# A nanobody against a sulfur carrier: charge, shape and a small nonpolar site

How do you grip a surface that mixes small nonpolar residues with long, charged arginines? The nonpolar parts call for a close fit and the exclusion of water, while the charges must either stay hydrated or find a partner. That is the problem posed by our target, the molybdopterin synthase sulfur carrier subunit from Actinomycetes. Every structure you will meet is computed, and every effect on binding comes from a model's assessment of the interface, not from measurement.

Here is the target: MQLTVRYFAGARAAAGRTEETAPAGRSLDELTTELAERHGERLAAVLRVASFLVDGVACHDRQVPLPAGATIDVLPPFAGG

And here is the starting nanobody: QVQLQESGGGLVQAGGSLRLSCTASGRTSSIYEMGWFRQAPGKEREFVATVDWSDGSADYADSVKGRFTISRDNAKNTVYLQMNSLKPEDTAVYYCAAFEWQEDEGPTVTAYWGQGTQVTVSS

This is the structural model for those sequences.
């Protein structure tokens, strides 16, 4: 099943869209690399600092494979401290 | 350097309203976006709302859509969060954030944070 990527805030502006699909079998690292290649340097910069939800749950490990059919929310960075 | 000052937090009964304000000062010319995040005790900080500084477009977390409204006043370097129909689960420290763009050798993003303002919603 494909992944669904939802873009928020600066990520939405940089990607130029609110959502899209991506191939299954990705980690966050792999997904973000492919999205940066697809949309360019501005999204790449946003993705380097972004925070992510995987099916509504914060995901900090960018190397763990994403669940099949997952919805990935690309959010502004959460870390203030 | 950018400094952020929040105000407007407090104690309110469920169903009530509050309006938060946050003013940015310092080197603000490269800020492209400001917004609000919140953190309840024992939980991670979560996204609430942002507004694009150039065109005023806004994004909201699913949990606050339809109840919260973010707006900006560019002349005052101020962002506002109007919170209506408040629920006990909205109880948190609310943090103002600003996101700055640098483009010397490609874009980089820096986040600035306020110290937070407490919002407590009683049942």
């Amino acid at each position: 099943m494909q992944l669904t990527v939802r873009y928020f805030a600066g990520a939405r502006a940089a990607a130029g869209r609110t959502e899209e699909t991506a191939p299954a079998g990705r980690s966050l690292d792999e997904l973000t690399t492919e999205l940066a290649e697809r949309h360019g340097e501005r999204l790449a910069a946003v993705l380097r600092v972004a925070s992510f939800l995987v099916d509504g749950v914060a995901c900090h490990d960018r190397q763990v494979p994403l669940p099949a059919g997952a919805t990935i929310d690309v959010l502004p960075p959460f870390a203030g401290g | 350097q950018v400094q952020l000052q929040e105000s407007g937090g407090g104690l309110v009964q469920a169903g009530g309203s509050l309006r938060l304000s946050c003013t940015a000062s310092g080197r603000t010319s490269s800020i492209y976006e400001m917004g609000w995040f919140r953190q309840a005790p024992g939980k991670e900080r979560e996204f609430v709302a942002t507004v694009d500084w150039s065109d005023g477009s806004a994004d909201y977390a699913d949990s606050v859509k339809g109840r919260f409204t973010i707006s900006r006043d560019n002349a005052k370097n101020t962002v506002y969060l109007q919170m209506n129909s408040l629920k006990p689960e909205d109880t948190a420290v609310y943090y103002c954030a600003a996101f700055e763009w640098q483009e010397d050798e490609g874009p980089t993003v820096t986040a600035y944070w306020g110290q937070g303002t407490q919002v407590t919603v009683s049942s």

Numbering runs sequentially along each chain, with no antibody scheme. The binder's framework residues Phe37, Arg45, Phe47 and Trp113 cover the target's tail, from Leu75 to Gly80. CDR1 and CDR2 meet the target around Ala9 and Arg12, and CDR3 lies along its helix from Glu41 to Val49. We compare each step with the baseline, the best design so far.

## CDR3 at the helix, CDR2 at Arg12

We begin with Pro107 to Val in CDR3, and the prediction flags a possible lack of effect on affinity. Proline rests against the target's Glu41 and Ala45, with a backbone hydrogen bond to Arg48. Valine keeps all of this and also reaches Arg42, so the proline ring seems dispensable.

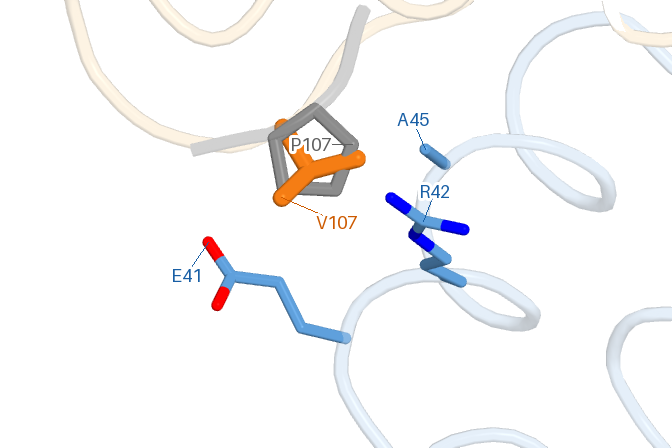
Pro107 to Val beside Glu41, Arg42 and Ala45, with the old side chain gray, the new one orange and the target's residues blue. The close-ups each come from a single predicted structure, whose polar contacts are dashed; a bond that most other predictions lack is treated as absent in the text.

Under Asp59 to Pro, in CDR2, predicted binding is impaired. Aspartate nestles against the target's Phe8, Ala9 and Arg12, hydrogen-bonding to the Ala9 backbone and forming a salt bridge with Arg12. Proline still touches Phe8 and Arg12 but makes neither polar interaction, which probably accounts for the loss.

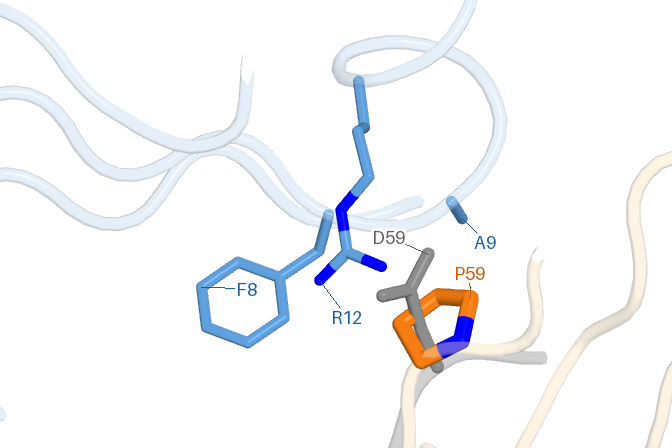
Asp59 to Pro, with the target's Phe8, Ala9 and Arg12.

When Pro107 becomes His, the modelled grip should stay about the same. Of proline's target partners, histidine retains only Glu41, giving up Ala45 and the bond to Arg48. The design apparently has little riding on those contacts.

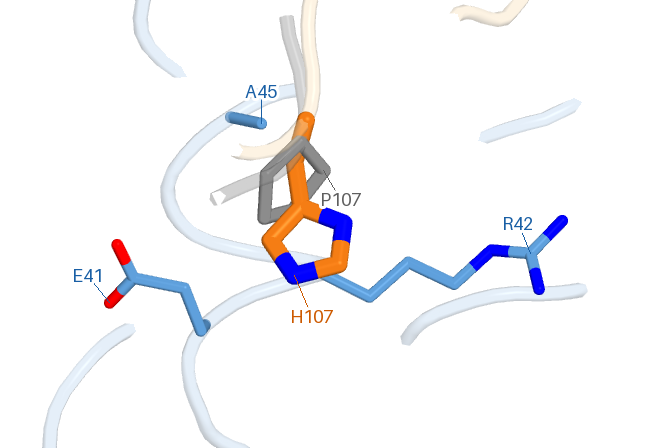
Pro107 to His, with the target's Glu41, Arg42 and Ala45.

Ser57 to Arg, in CDR2, is flagged as probably neutral for predicted affinity. Serine only grazes the target's Arg12. Arginine lies against it but brings positive charges together, so added contact and repulsion may cancel.

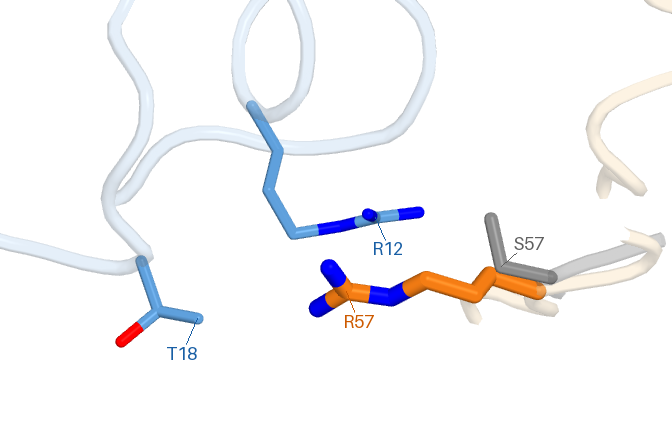
Ser57 to Arg, near the target's Arg12 and Thr18.

Computed binding is preserved under Ser57 to Thr. Even with its extra methyl group, threonine merely brushes the target's Arg12, as serine does.

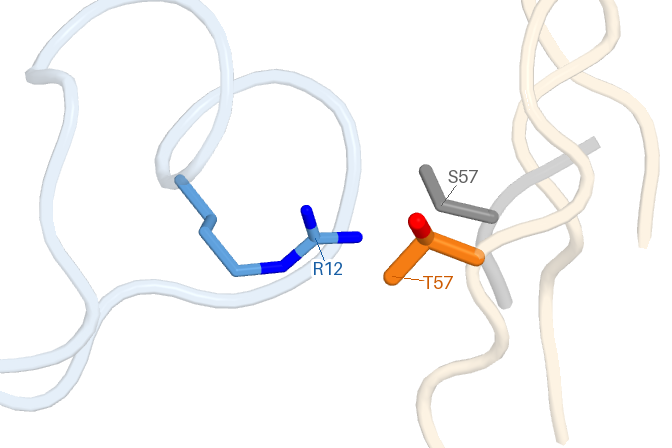
Ser57 to Thr, beside the target's Arg12.

## The Ala9 loop and the surrounding surface

Apply Glu33 to Phe in CDR1 together with Gly106 to Asn in CDR3, and the predicted grip weakens sharply. The model no longer places the binder reliably. In the baseline, Glu33 sits against the target's Ala9 and hydrogen-bonds to the Gly10 backbone, while Gly106 skims Glu41. A phenyl ring cannot make that bond, and asparagine restricts a flexible backbone, so either could be responsible.

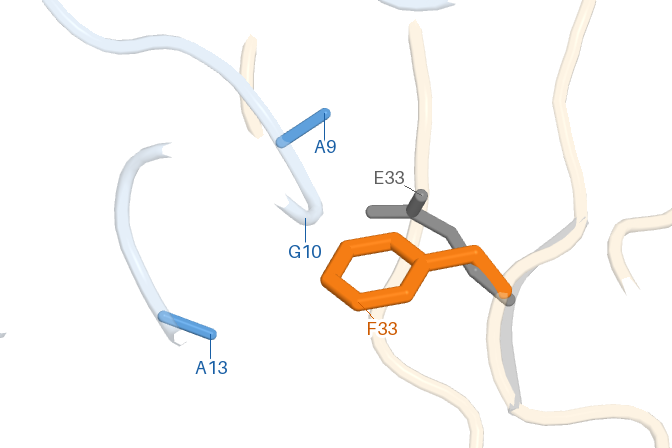
Glu33 to Phe, laid onto the earlier pose, with the target's Ala9, Gly10 and Ala13.

For Pro107 to Ala, the flag reads little change in predicted affinity. Alanine makes only glancing contact with the target's Ala45 and Arg48, while the binder's Ser57 picks up a hydrogen bond to Arg12. Again, proline's contacts look expendable.

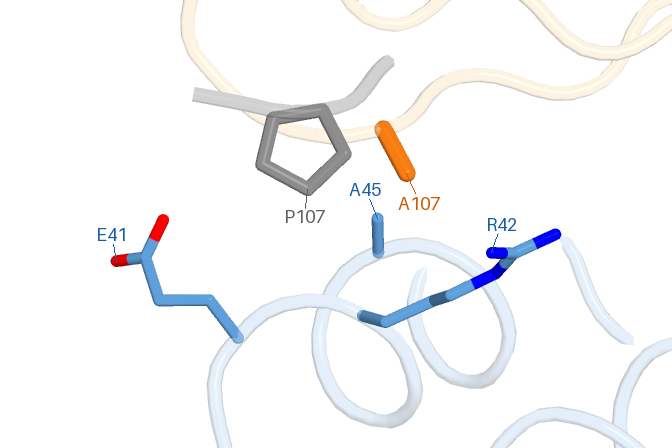
Pro107 to Ala, with the target's Glu41, Arg42 and Ala45.

Under Glu33 to Ile with Asp52 to Arg, predicted binding is severely impaired, and no dependable pose emerges. Isoleucine cannot supply the hydrogen bond to the target's Gly10. Asp52, in CDR2, has no steady partner, but reversing its charge could be unwelcome near the target's Arg12. We cannot separate the two effects.

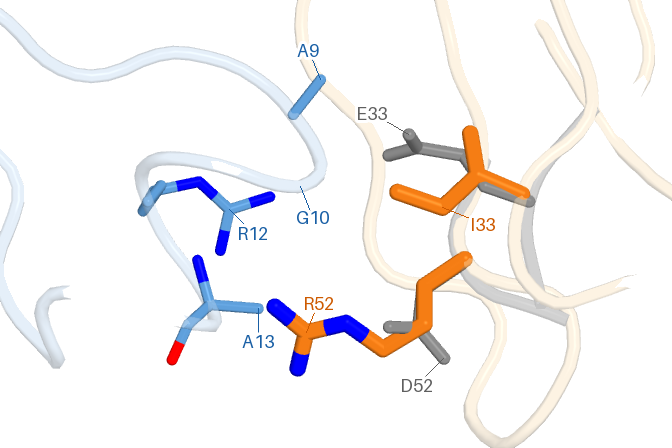
Glu33 to Ile and Asp52 to Arg, laid onto the earlier pose, with the target's Ala9, Gly10, Arg12 and Ala13.

When Asp59 becomes Tyr, the modelled grip should weaken. Tyrosine hydrogen-bonds to the target's Arg12 and reaches Thr18, but the salt bridge and the bond to Ala9 disappear. The binder shifts, and its Tyr32 takes over from Glu33 in bonding to the target's Gly10. A large neutral ring seems a poor replacement for a compact carboxylate.

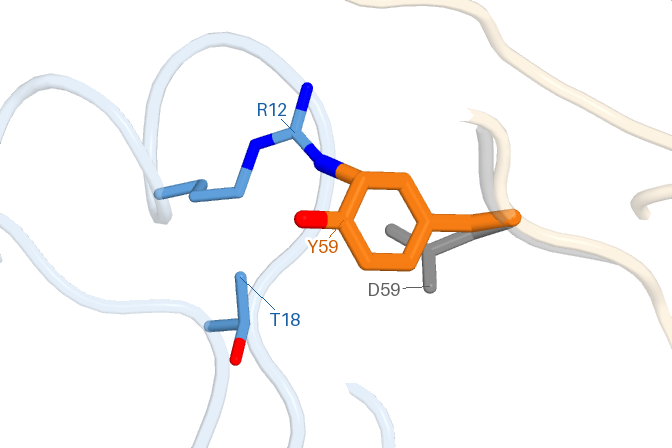
Asp59 to Tyr, with the old binder laid onto the new pose, beside the target's Arg12 and Thr18.

Thr50 to Arg, in CDR2, raises a flag for a large predicted loss of affinity. Threonine fits against the target's Ala9, whereas the arginine variant finds no convincing placement. A long, charged side chain probably has no room against this small nonpolar residue.

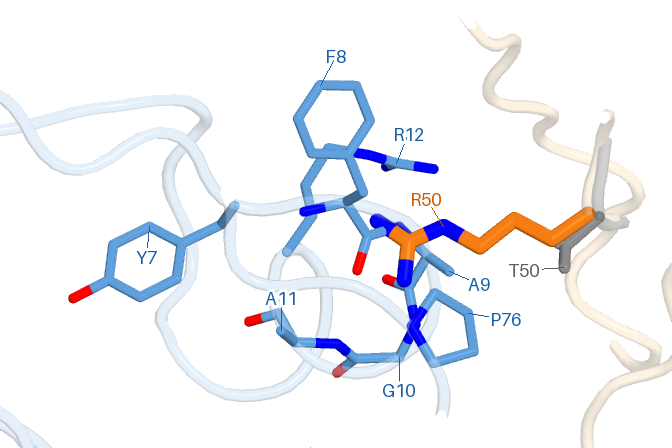
Thr50 to Arg, laid onto the earlier pose, with the target's Tyr7 through Arg12 and Pro76.

## The helix face and the flank of Arg12

Predicted binding is preserved under Thr108 to Phe, in CDR3. Threonine skims the target's Ala45 and phenylalanine skims Arg48, so the ring seems to find little to bury itself against.

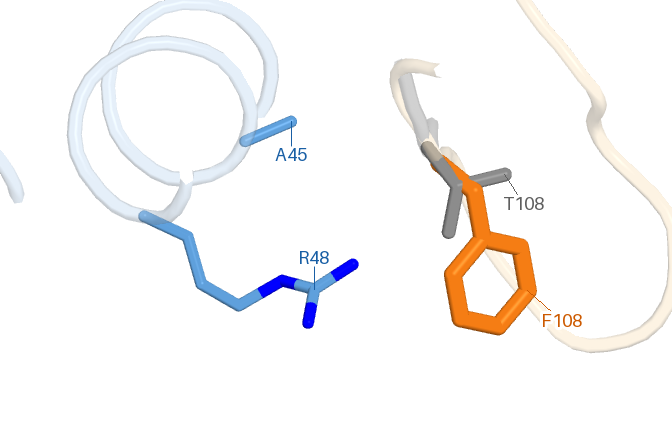
Thr108 to Phe, with the target's Ala45 and Arg48.

With Ser57 to Glu and Thr108 to Val together, the computed grip should persist roughly unchanged. Glutamate lies along the target's Arg12 and forms a salt bridge, while valine stays at the fringe of Ala45. Notice that a new salt bridge need not pay, perhaps because the charges give up water to make it.

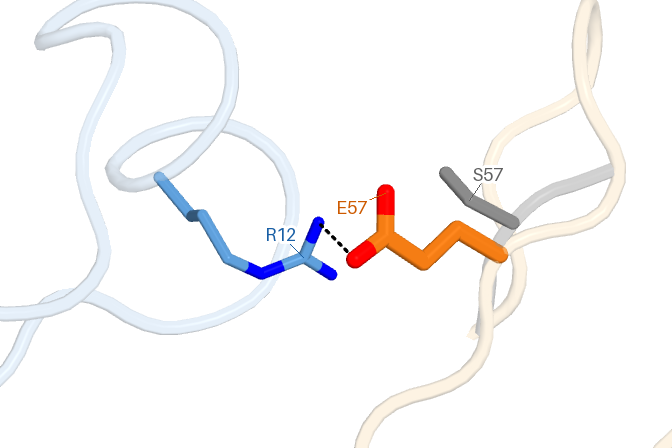
Ser57 to Glu, beside the target's Arg12.

Ser57 to Tyr is flagged for a possible gain in predicted affinity. Tyrosine settles against the target's Arg12, which serine hardly reaches, and the binder's Phe47 gains contact with the target's Phe8. Arginine and glutamate at this position also reach Arg12 without benefit, so the advantage may lie in an uncharged aromatic face, a good partner for a guanidinium group. Tyr57 joins the baseline.

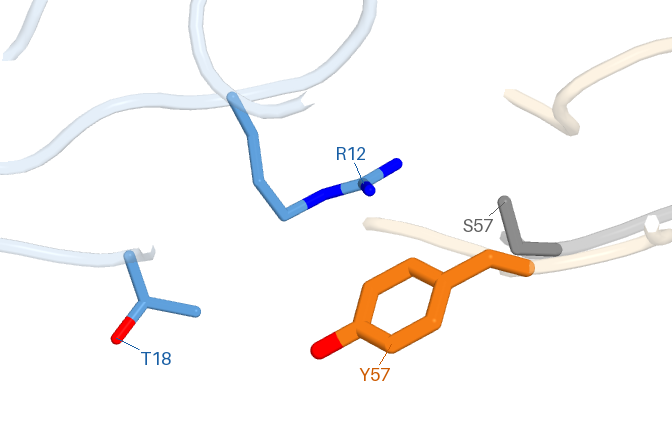
Ser57 to Tyr, with the target's Arg12 and Thr18.

Under Pro107 to Leu, predicted binding improves. Leucine keeps proline's contacts with the target's Glu41, Ala45 and Arg48 and adds Arg42, while the binder's Trp101 trades contact with Ala45 for Val46. Valine reaches the same partners without a gain, though on the earlier baseline, so the contacts alone do not explain this. Leucine's longer side chain may cover the helix more snugly. We carry it forward.

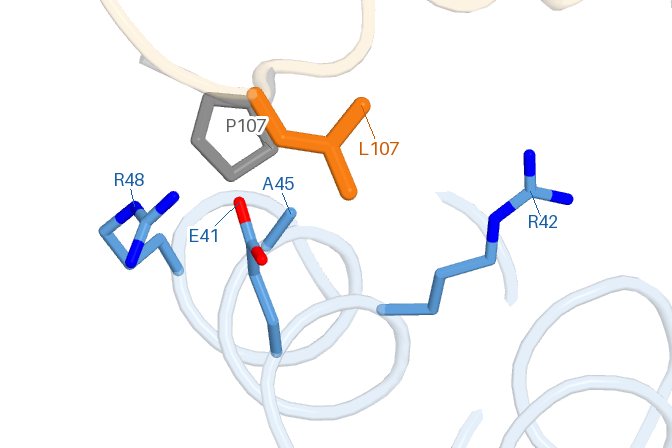
Pro107 to Leu, with the target's Glu41, Arg42, Ala45 and Arg48.

## CDR3 between helix and tail, and the neighboring loops

When Thr108 to Phe is applied to this baseline, the modelled grip should hold about level. Both side chains only brush the target's Ala45 and Arg48.

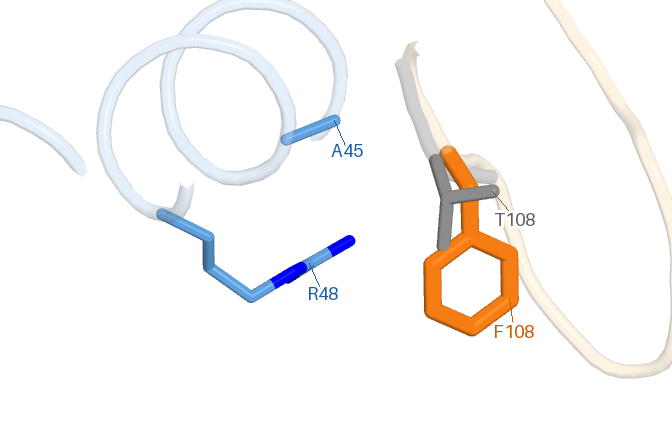
Thr108 to Phe, beside the target's Ala45 and Arg48.

Thr108 to Phe combined with Ala111 to Asp, also in CDR3, is flagged for a possible gain in predicted affinity. Phe108 remains peripheral. Ala111 grazes the target's Pro77, and aspartate extends that light touch to Gly80 and Gly81. Since Phe108 alone changes little, the gain appears to need Asp111, alone or in partnership, although such faint contacts do not tell us why. Both substitutions enter the baseline.

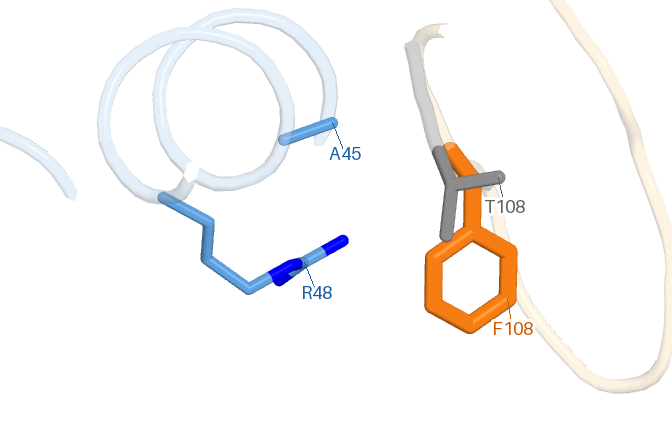
Thr108 to Phe, from the paired substitution, with the target's Ala45 and Arg48.

Under Leu107 to Ser with Val109 to Ile, predicted binding is greatly impaired, and the pose becomes uncertain. In the baseline, these CDR3 residues cover the target's helix, with Leu107 on Glu41, Arg42 and Ala45, and Val109 on Ala45, Val46 and Val49. Serine removes nonpolar surface, and isoleucine may crowd a close fit. Alanine is tolerated at 107 in the starting design, so we should not simply blame the smaller residue.

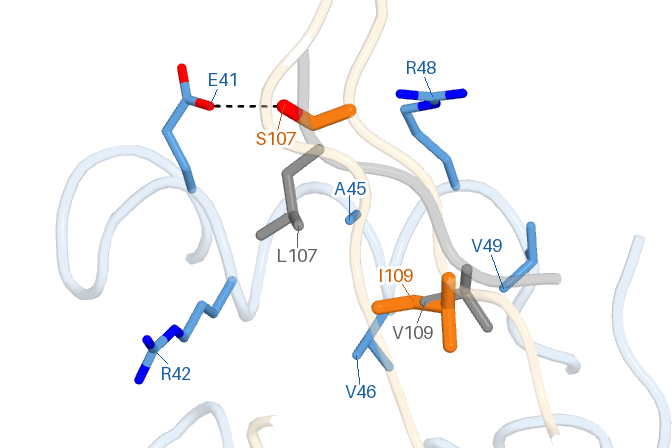
Leu107 to Ser and Val109 to Ile, with the target's Glu41, Arg42, Ala45, Val46, Arg48 and Val49.

When Asp59 becomes Asn, the predicted grip should weaken greatly. Asparagine has nearly the same shape and keeps the bond to the target's Ala9 backbone, but it loses the salt bridge and its packing against Ala9 and Arg12. The binder's Asp52 and Asp55 pair with Arg12 instead, without rescuing the design. Taken with proline and tyrosine, this suggests that the charge matters at this exact position.

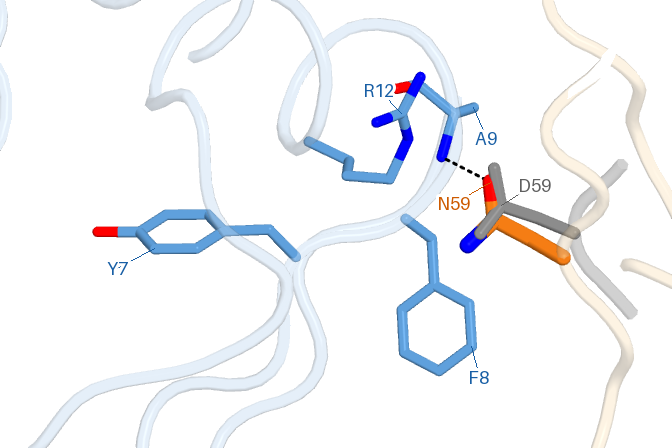
Asp59 to Asn, with the target's Tyr7, Phe8, Ala9 and Arg12.

Tyr32 to Ala in CDR1, with Phe108 to Ser, is flagged for a large predicted loss of affinity. Tyr32 lightly touches the target's Gly10 and Val46, and alanine has no steady partner. Serine at 108 still skims Ala45 but no longer Arg48. These small changes do not explain so large a drop. Either ring might support its loop's shape, but that is conjecture.

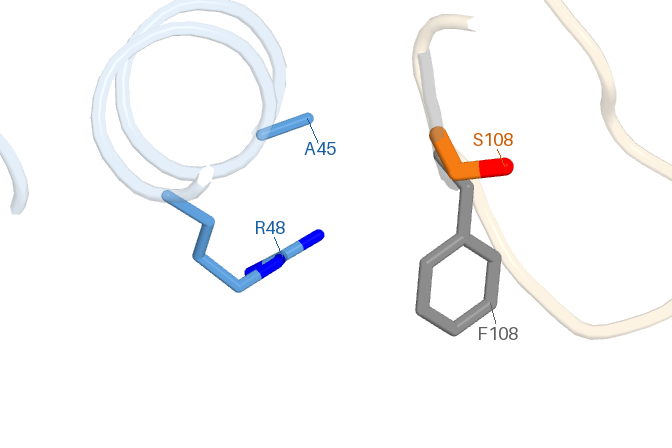
Phe108 to Ser, with the target's Ala45 and Arg48.

## The interface as a whole

The best design carries Ser57 to Tyr, Pro107 to Leu, Thr108 to Phe and Ala111 to Asp. It is predicted to bind far better than the start, with a confidently modelled interface.

Here is its sequence: QVQLQESGGGLVQAGGSLRLSCTASGRTSSIYEMGWFRQAPGKEREFVATVDWSDGYADYADSVKGRFTISRDNAKNTVYLQMNSLKPEDTAVYYCAAFEWQEDEGLFVTDYWGQGTQVTVSS

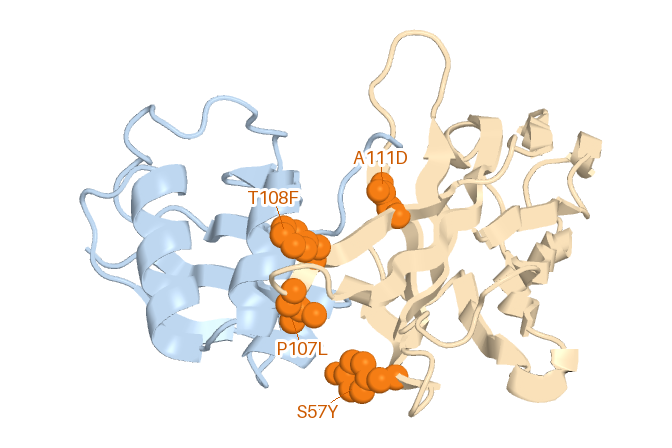
The final complex, with the target pale blue, the binder pale orange and the side chains that differ from the start as orange spheres.

So what does this target want? At its Arg12, the predictions favor a compact negative charge from the binder's Asp59 and an aromatic face from Tyr57. At its Ala9 and Gly10, they favor a small Thr50 and, less certainly, the hydrogen-bonding Glu33. Along its helix, they favor nonpolar cover from Leu107, alongside Trp101 and Val109. Position 108 tolerates threonine or phenylalanine, and Asp111 is favored in the company of Phe108.

The binder's Phe37, Arg45, Phe47, Phe99 and Trp113 hold the target's tail, while its Glu44 and Asp62 pair with the target's His60 and Arg6. These positions remain untested here.

The predictions argue against removing the charge at binder position 59 or putting arginine at 50. They also counsel caution in replacing Glu33, Tyr32 or Val109, although each is changed only alongside another substitution.